The target was COX assembly mitochondrial protein from Mesangiospermae, possibly a single domain of it.

Target sequence: MQAVGSETIPPECERLHSALRECHRRISPGTGREVSCRHLNRGLAQCLVSVACPGEAELVRSLCASGGTSLKRSQCQQAQLSLSICLSSHQN

Starting minibinder sequence: DSEEELLKMALRMAARMEFVASNPGHSGMSREDYERFRISIYDLWLMMEALEEARENGDEEQVERAIKELRELLRSAREFLEEFMEEQAQ

The two are predicted to dock like this:
């Protein structure tokens, strides 16, 4: 009943976490579950990463969203590196 | 690692991998790499669930087995993610 590390899930992300666990409970393990619950997994991941590293996550989303110039490609790569460093400091 | 620390690491790795797969950068992501991301994320969640279930059941042998399997999965996922990120940096 109680989810993994309730102290690990920020309040902002609790609804998504609960929805994902409910999705996993309703659907038997297998490819169907992965596909059916994927959107909740993405939502939760974006929530968790944005709470942990909000500035870095926003930069990645804005700079890496679509194709762009060589300058935008370089900025996206730098943003991804900054995010990786930030997430590593949270003991990934 | 304590069981709680291991679950925290697995949750963070699954979230990190999902975020990276959703934002692969302009170099993109091959279908093979994307499939490996999907499998690793799915397996991390499956093993987190297995460990929680084993704990709820009080089955210490199953808990120890799940801990061992989750550690190996985390190592493999981390290796893959590091290799992918290094290729992106080139």
């Amino acid at each position: 009943m109680q989810a993994v590390g309730s102290e690990t899930i920020p309040p902002e992300c609790e609804r998504l976490h609960s929805a994902l666990r409910e999705c996993h409970r309703r659907i038997s393990p297998g490819t169907g579950r992965e596909v059916s619950c994927r959107h909740l997994n993405r939502g939760l991941a974006q929530c968790l990463v944005s709470v942990a590293c909000p500035g870095e996550a926003e930069l990645v989303r804005s700079l890496c969203a679509s194709g762009g110039t060589s300058l935008k490609r370089s900025q996206c790569q730098q943003a991804q590196l900054s995010l990786s460093i930030c997430l590593s400091s949270h003991q990934n | 690692d304590s069981e709680e620390e291991l679950l925290k690491m697995a949750l963070r790795m699954a979230a990190r991998m999902e975020f990276v797969a959703s934002n692969p950068g302009h170099s993109g992501m091959s279908r093979e790499d994307y499939e490996r991301f999907r499998i690793s994320i799915y397996d991390l969640w499956l093993m987190m669930e297995a460990l929680e279930e084993a704990r709820e059941n009080g089955d210490e042998e199953q808990v120890e087995r799940a801990i061992k399997e989750l550690r190996e999965l985390l190592r493999s996922a981390r290796e893959f993610l590091e290799e992918f990120m290094e290729e992106q940096a080139q």

All structures and binding effects described here were computed, and none was measured.

## Trial 1: binder positions 8 and 20

Applied to the starting design, p.Lys8His + p.Val20Ile yielded a binder predicted to be tighter. In the binder's first helix, His8 kept the packing that lysine had made against target Thr8 and added a hydrogen bond to it. Neither valine nor isoleucine at position 20 made a steady target contact. The hydrogen bond may have helped, although the changes were not tested separately. This variant became the current lead.

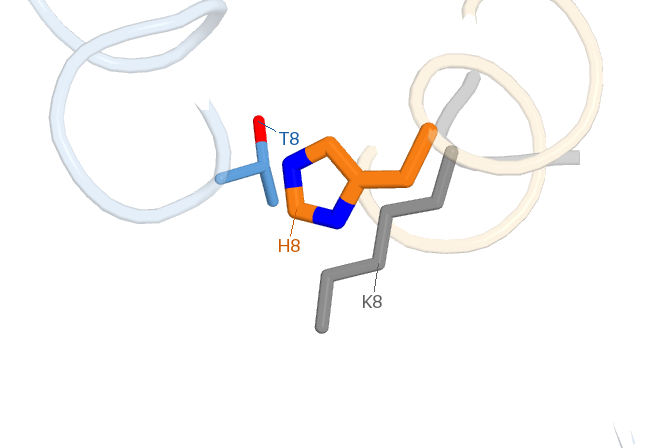
The p.Lys8His site beside target Thr8, with the old side chain in gray, the new one in orange and target residues in blue. Dashes in these pictures mark polar contacts in a single prediction; the text goes by what most predictions agree on, which may be fewer bonds.

## Trial 2: binder positions 4 and 55

The modelled interaction of the p.Glu4Arg + p.Arg55Ile variant kept about the strength of the current lead. Binder Glu4 had rested on target Ala3 and Val4, whereas arginine only grazed Ala3. In the second helix, Ile55 gave up a faint contact with target Val4. These contacts near the target's N-terminus appeared to matter little, and neither change was kept.

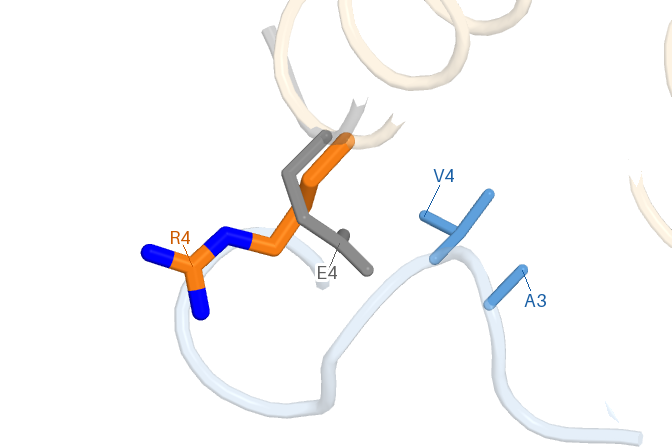
The p.Glu4Arg site with target Ala3 and Val4.

## Trial 3: binder positions 15 and 45

The p.Ala15Gln + p.Trp45Leu complex was predicted to bind far less tightly than the current lead. Binder Ala15 had fitted against target Ala45 and Leu48. Glutamine added packing on target Leu44 and hydrogen bonds to Asn41 and the Ala45 backbone, but nearby binder Leu11 lost contact with target Ile9 and Leu48. In the second helix, Trp45 had covered target Leu20, His24 and Leu44 and hydrogen-bonded to Asn41; leucine reached only His24. Crowding at position 15, lost aromatic surface at 45, or both could explain the result. The pair was discarded.

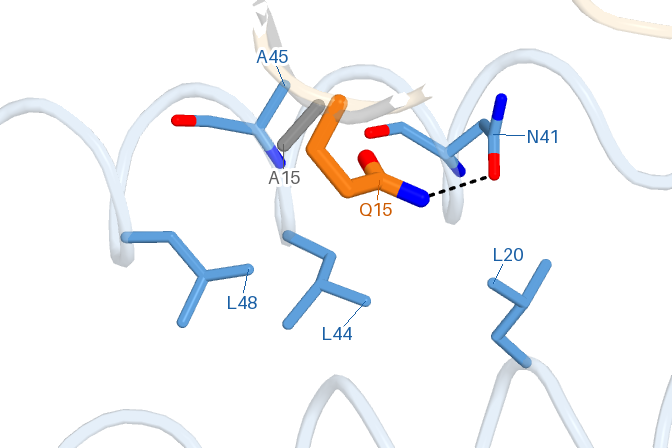
The p.Ala15Gln site with target Asn41, Leu44, Ala45 and Leu48.

## Trial 4: binder positions 16 and 22

In simulations, the p.Arg16Leu + p.Ser22Asp variant was predicted to bind more favorably than the current lead. Binder Leu16 gave up arginine's hydrogen bond to target Ser84 but packed across Leu83, Ser84 and Leu87, a largely nonpolar patch suited to leucine. Further along the first helix, Asp22 turned a marginal contact with target Arg42 into packing and a salt bridge. Binder Phe19 and Ile20 also gained contacts with target Arg61 and Gln80, respectively. Both changes were carried forward.

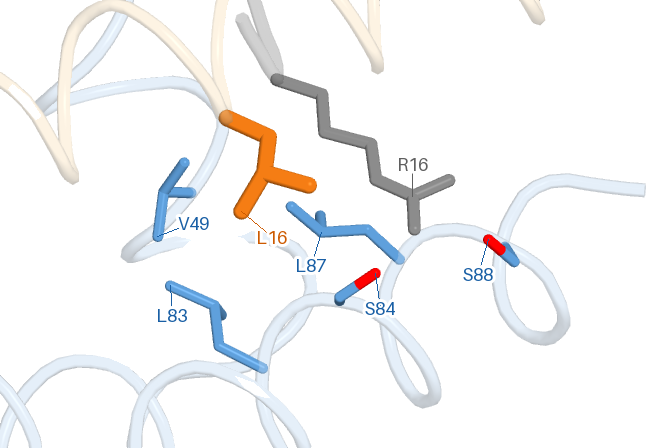
The p.Arg16Leu site with target Leu83, Ser84 and Leu87.

## Trial 5: binder positions 20 and 45

With p.Ile20Tyr + p.Trp45Arg, the predicted association deteriorated sharply relative to the current lead. Binder Tyr20 still packed on target Gln80 and added a hydrogen bond to its backbone. Arg45, however, only brushed target His17, losing tryptophan's packing on Leu20, His24 and Leu44 and its hydrogen bond to Asn41. A flexible, charged side chain was probably a poor cover for these leucines, though a cost from tyrosine could not be excluded. Neither change was retained.

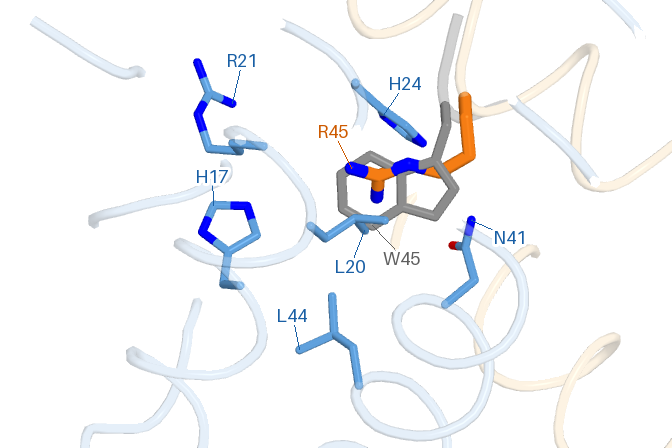
The p.Trp45Arg site with target His17, Leu20, His24, Asn41 and Leu44.

## Trial 6: binder positions 16 and 49

Following p.Leu16Ala + p.Glu49Ala, the target was expected to be bound worse than by the current lead. Binder Ala16 was too short to span target Leu83, Ser84 and Leu87, keeping only a faint contact with the last. In the second helix, Ala49 lost glutamate's salt bridge to target Arg21 and its hydrogen bond and packing with His24. Either truncation could have been responsible, and both were dropped.

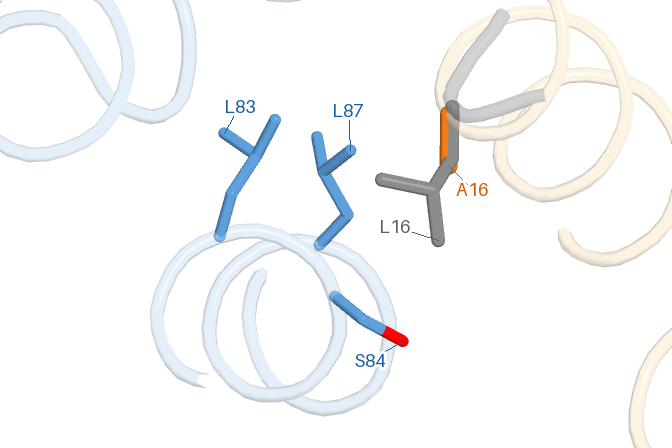
The p.Leu16Ala site with target Leu83, Ser84 and Leu87.

## Trial 7: binder positions 18 and 88

Introducing p.Glu18Asp + p.Gln88Phe yielded a binder predicted to be roughly equivalent to the current lead. The shorter binder Asp18 stayed against target Arg42 and Ala45 but lost the Arg42 salt bridge and the contact with Asn41. In the third helix, Phe88 packed on target Gln77, where glutamine had only skimmed Arg73. The effects may have been small or may have cancelled. The current lead was unchanged.

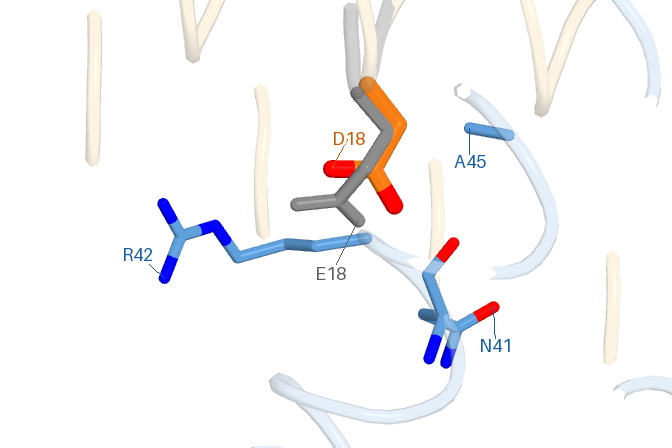
The p.Glu18Asp site with target Asn41, Arg42 and Ala45.

## Trial 8: binder positions 28 and 49

The computed interaction of the p.Gly28Arg + p.Glu49Phe variant gained strength over the current lead. Binder Phe49 exchanged glutamate's polar bonds to target Arg21 and His24 for packing across His17, Leu20, Arg21 and His24. An aromatic ring can lie against both histidine rings and aliphatic carbons, which plausibly suited this surface. In the binder's loop, Arg28 came close to the like-charged target Arg73, where glycine had made no steady contact. Phenylalanine was therefore the likelier source of the gain, and both changes entered the current lead.

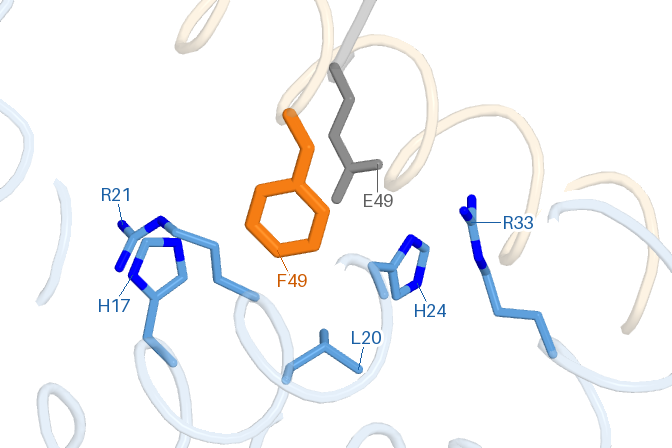
The p.Glu49Phe site with target His17, Leu20, Arg21 and His24.

## Trial 9: binder positions 41 and 52

The complex carrying p.Ile41Leu + p.Glu52Leu was modelled as binding much less tightly than the current lead. Both positions lay in the binder's second helix. Leu52 packed on target Val4 and Arg21 but could not keep glutamate's salt bridge to Arg21, while Leu41 lost only a slight contact with target Asn41. The missing charge pair offered one explanation, although binder Leu11, Arg12 and Tyr42 also lost packing. The variant was set aside.

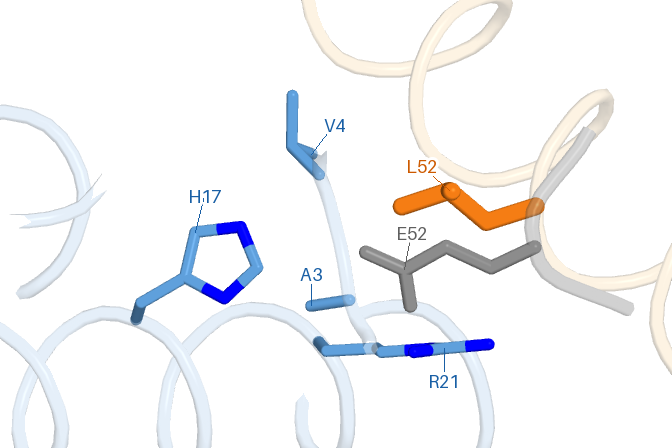
The p.Glu52Leu site with target Val4, His17 and Arg21.

## Trial 10: binder positions 38 and 46

In simulations, the p.Arg38Glu + p.Leu46Phe variant was predicted to bind less favorably than the current lead. Binder Arg38 had formed a salt bridge with target Glu34 while lying near the target's own Arg38. Glutamate paired with that arginine instead but remained against the acidic Glu34. Binder Phe46, like the leucine before it, hardly reached the target. Binder Tyr42 and Trp45 lost hydrogen bonds to the target's Gly30 backbone and Asn41, respectively, which may have contributed despite a new bond from Tyr42 to target Arg33. Neither change was adopted.

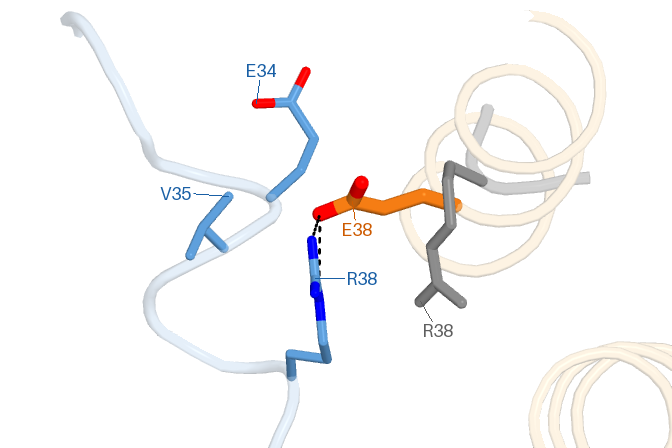
The p.Arg38Glu site with target Glu34, Val35 and Arg38.

## Trial 11: binder positions 15 and 52

With p.Ala15Gly + p.Glu52Arg, the modelled association seemed far weaker than that of the current lead. Binder Gly15 lacked the methyl group that had packed on target Ala45 and Leu48, and glycine also tends to destabilize helices. Binder Arg52 lost the salt bridge to target Arg21 and only grazed His17. Each position had now featured in large predicted losses with different replacements, but never alone. Ala15 and Glu52 were retained.

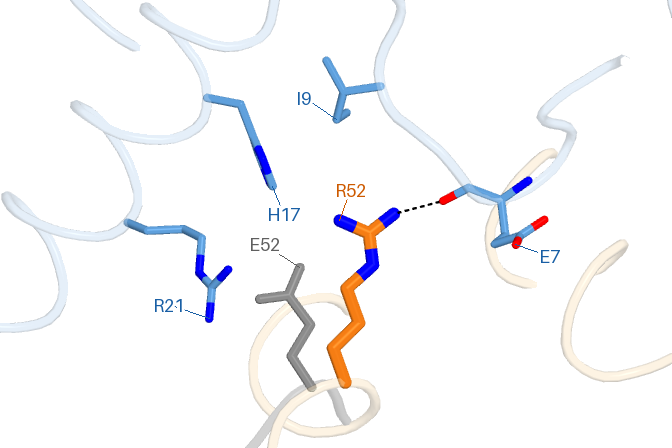
The p.Glu52Arg site with target His17 and Arg21.

## Trial 12: binder positions 4 and 49

After p.Glu4Leu + p.Phe49Leu, the target was predicted to be bound much worse than by the current lead. Binder Leu4 removed a like-charge approach to target Glu7 and packed on Thr8, which looked harmless. Binder Leu49 still touched target Arg21 and His24 but no longer reached His17 or Leu20. This suggested that the breadth of the ring mattered beyond hydrophobicity alone. Both changes were rejected.

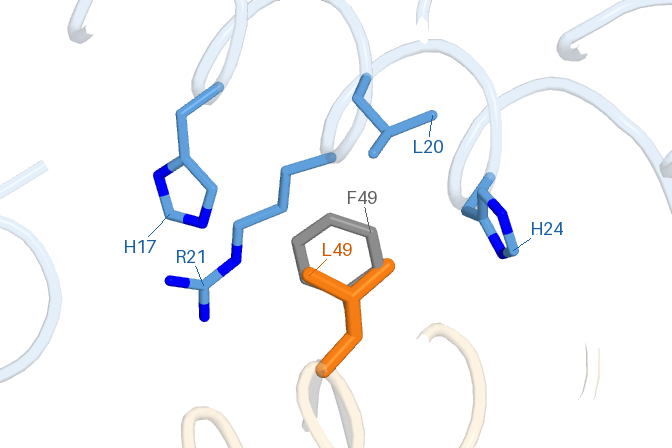
The p.Phe49Leu site with target His17, Leu20, Arg21 and His24.

## Trial 13: binder positions 5 and 7

The changes p.Glu5Arg + p.Leu7Lys yielded a binder expected to be about equivalent to the current lead. Neither position, near the start of the binder's first helix, made a steady target contact before or after, which probably explained why added positive charge was tolerated. The pair was not carried forward.

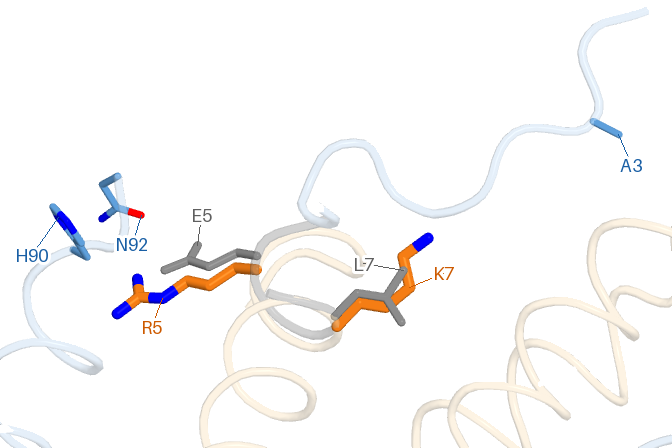
The p.Glu5Arg + p.Leu7Lys sites with target Ala3, His90 and Asn92.

## Trial 14: binder positions 19 and 41

The predicted interaction of the p.Phe19Leu + p.Ile41Ala variant lost strength against the current lead. Binder Phe19 had occupied a largely hydrophobic site formed by target Gln46, Val49, Ala57, Val60, Arg61 and Leu83. Leucine reached only Gln46 and Val49. Binder Ala41 lost just a marginal contact with target Asn41, so the underfilled site was the more evident cause, although an effect within the binder remained possible. The current lead stood.

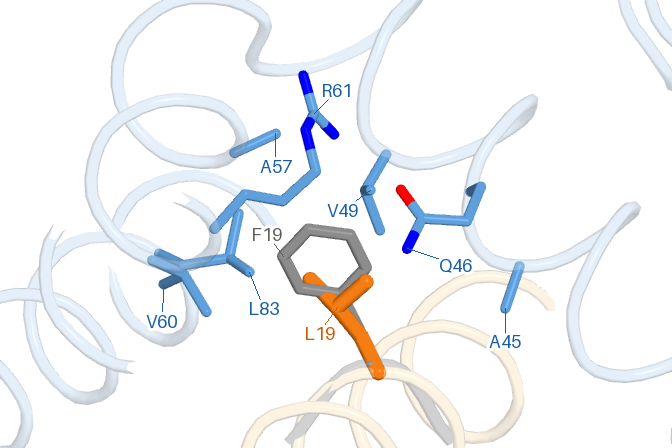
The p.Phe19Leu site with target Gln46, Val49, Ala57, Val60, Arg61 and Leu83.

## Trial 15: binder positions 19 and 45

The p.Phe19Ile + p.Trp45Phe complex was computed to bind about as tightly as the current lead. Unlike leucine, binder Ile19 kept contact with target Val60 and Leu83 as well as Gln46 and Val49, and it added Ala45. Binder Phe45 lost the contact with target His17 and the hydrogen bond to Asn41 but still covered Leu20 and Leu44, which leucine and arginine had not. Preserving this nonpolar packing appeared sufficient, perhaps aided by new polar contacts elsewhere. Neither change was kept.

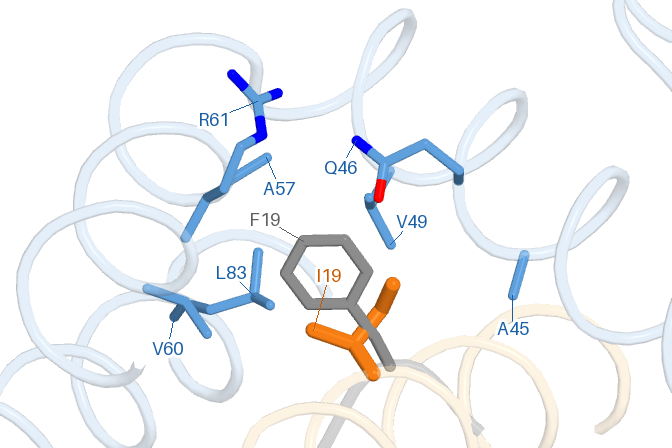
The p.Phe19Ile site with target Ala45, Gln46, Val49, Val60 and Leu83.

## Trial 16: binder positions 4 and 49

In simulations, the p.Glu4Ile + p.Phe49Leu variant was predicted to bind far less favorably than the current lead. Binder Ile4 packed on target Glu7 and Thr8, while Leu49 again lost target His17 and Leu20. The repeat of trial 12's result pointed toward position 49, particularly since position 4 had tolerated arginine, though both trials had also made position 4 hydrophobic. The variant was discarded.

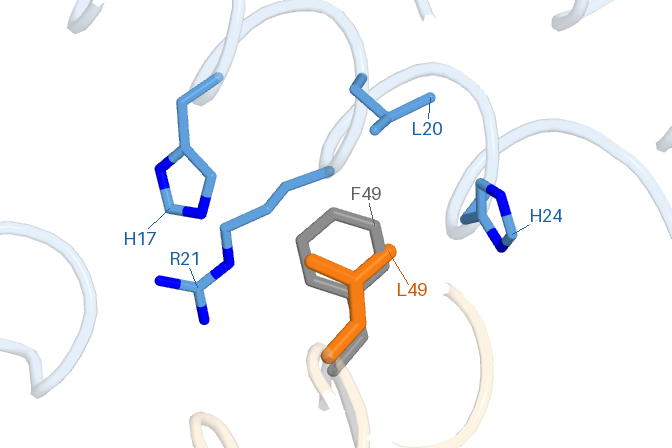
The p.Phe49Leu site with target His17, Leu20, Arg21 and His24.

## Trial 17: binder positions 18 and 26

With p.Glu18Gln + p.His26Pro, the predicted association seemed to hold at the level of the current lead. Binder Gln18 preserved glutamate's packing on target Asn41, Arg42 and Ala45 without its charge. In the binder's loop, Pro26 lost histidine's hydrogen bond to target Arg73 but still rested on that residue, and shifted from target Gly67 to Gly68. Neither the charge nor the hydrogen bond appeared essential. The current lead was retained.

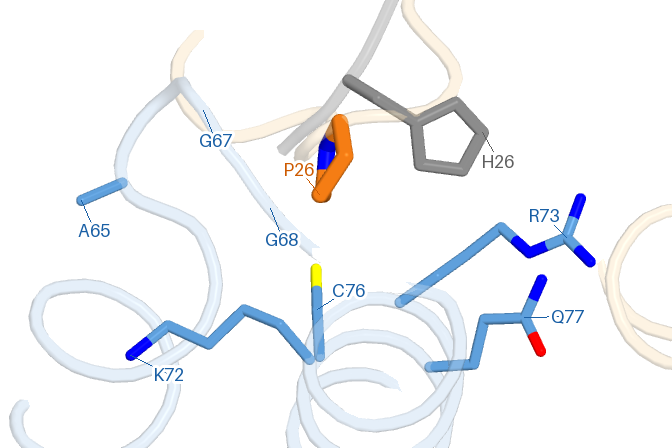
The p.His26Pro site with target Gly67, Gly68 and Arg73.

## Trial 18: binder positions 18 and 20

Following p.Glu18Leu + p.Ile20Thr, the target was expected to be bound far worse than by the current lead. Binder Leu18 packed on the same target residues as glutamate, while Thr20 nearly lost contact with target Gln80. The contacts did not fully explain so large a loss. A nonpolar group beside target Asn41 and Arg42 may have been costly, as may a smaller, polar residue at position 20. Neither change was kept.

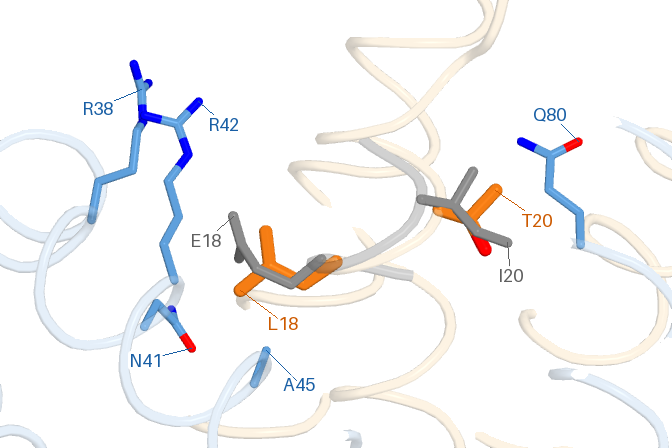
The p.Glu18Leu + p.Ile20Thr sites with target Asn41, Arg42, Ala45 and Gln80.

## Overall result

The best design came from trial 8 and carried p.Lys8His + p.Arg16Leu + p.Val20Ile + p.Ser22Asp + p.Gly28Arg + p.Glu49Phe. It was predicted to bind far better than the starting design, with a confidently modelled interface.

Final sequence: DSEEELLHMALRMAALMEFIADNPGHSRMSREDYERFRISIYDLWLMMFALEEARENGDEEQVERAIKELRELLRSAREFLEEFMEEQAQ

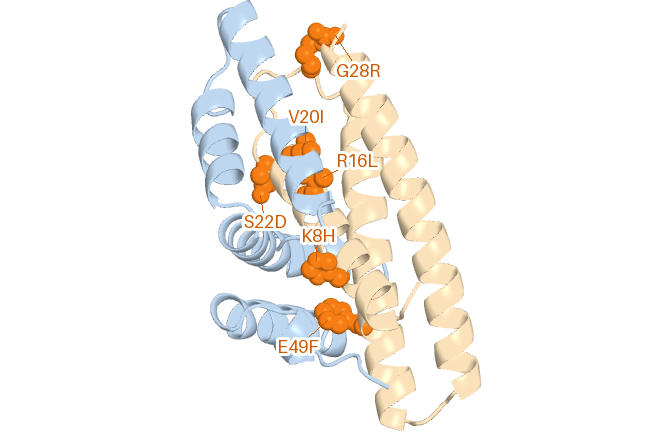
The whole final complex, with the target in pale blue, the binder in pale orange and the side chains that differ from the start as orange spheres.

Because changes came in pairs, preferences at single positions remained inferences. On the binder's first helix, the predictions favored alanine at 15 against target Ala45 and Leu48, leucine at 16 over Leu83 and Leu87, phenylalanine or isoleucine at 19 reaching Val60 and Leu83, and isoleucine at 20 against Gln80. On the second helix, they favored an aromatic residue at 45 covering target Leu20 and Leu44, and phenylalanine at 49 spanning His17, Leu20, Arg21 and His24.

Around this packing, the predictions favored binder Asp22 paired with target Arg42, binder Glu52 with target Arg21, binder Arg38 with target Glu34, and an acidic or amide side chain at binder position 18. Binder positions 5, 7, 26, 55 and 88 tolerated the replacements tried. The changes to avoid, by these predictions, were enlarging or removing the side chain at 15, truncating 16, placing leucine at 19, giving up the rings at 45 or 49, and removing the acid at 52.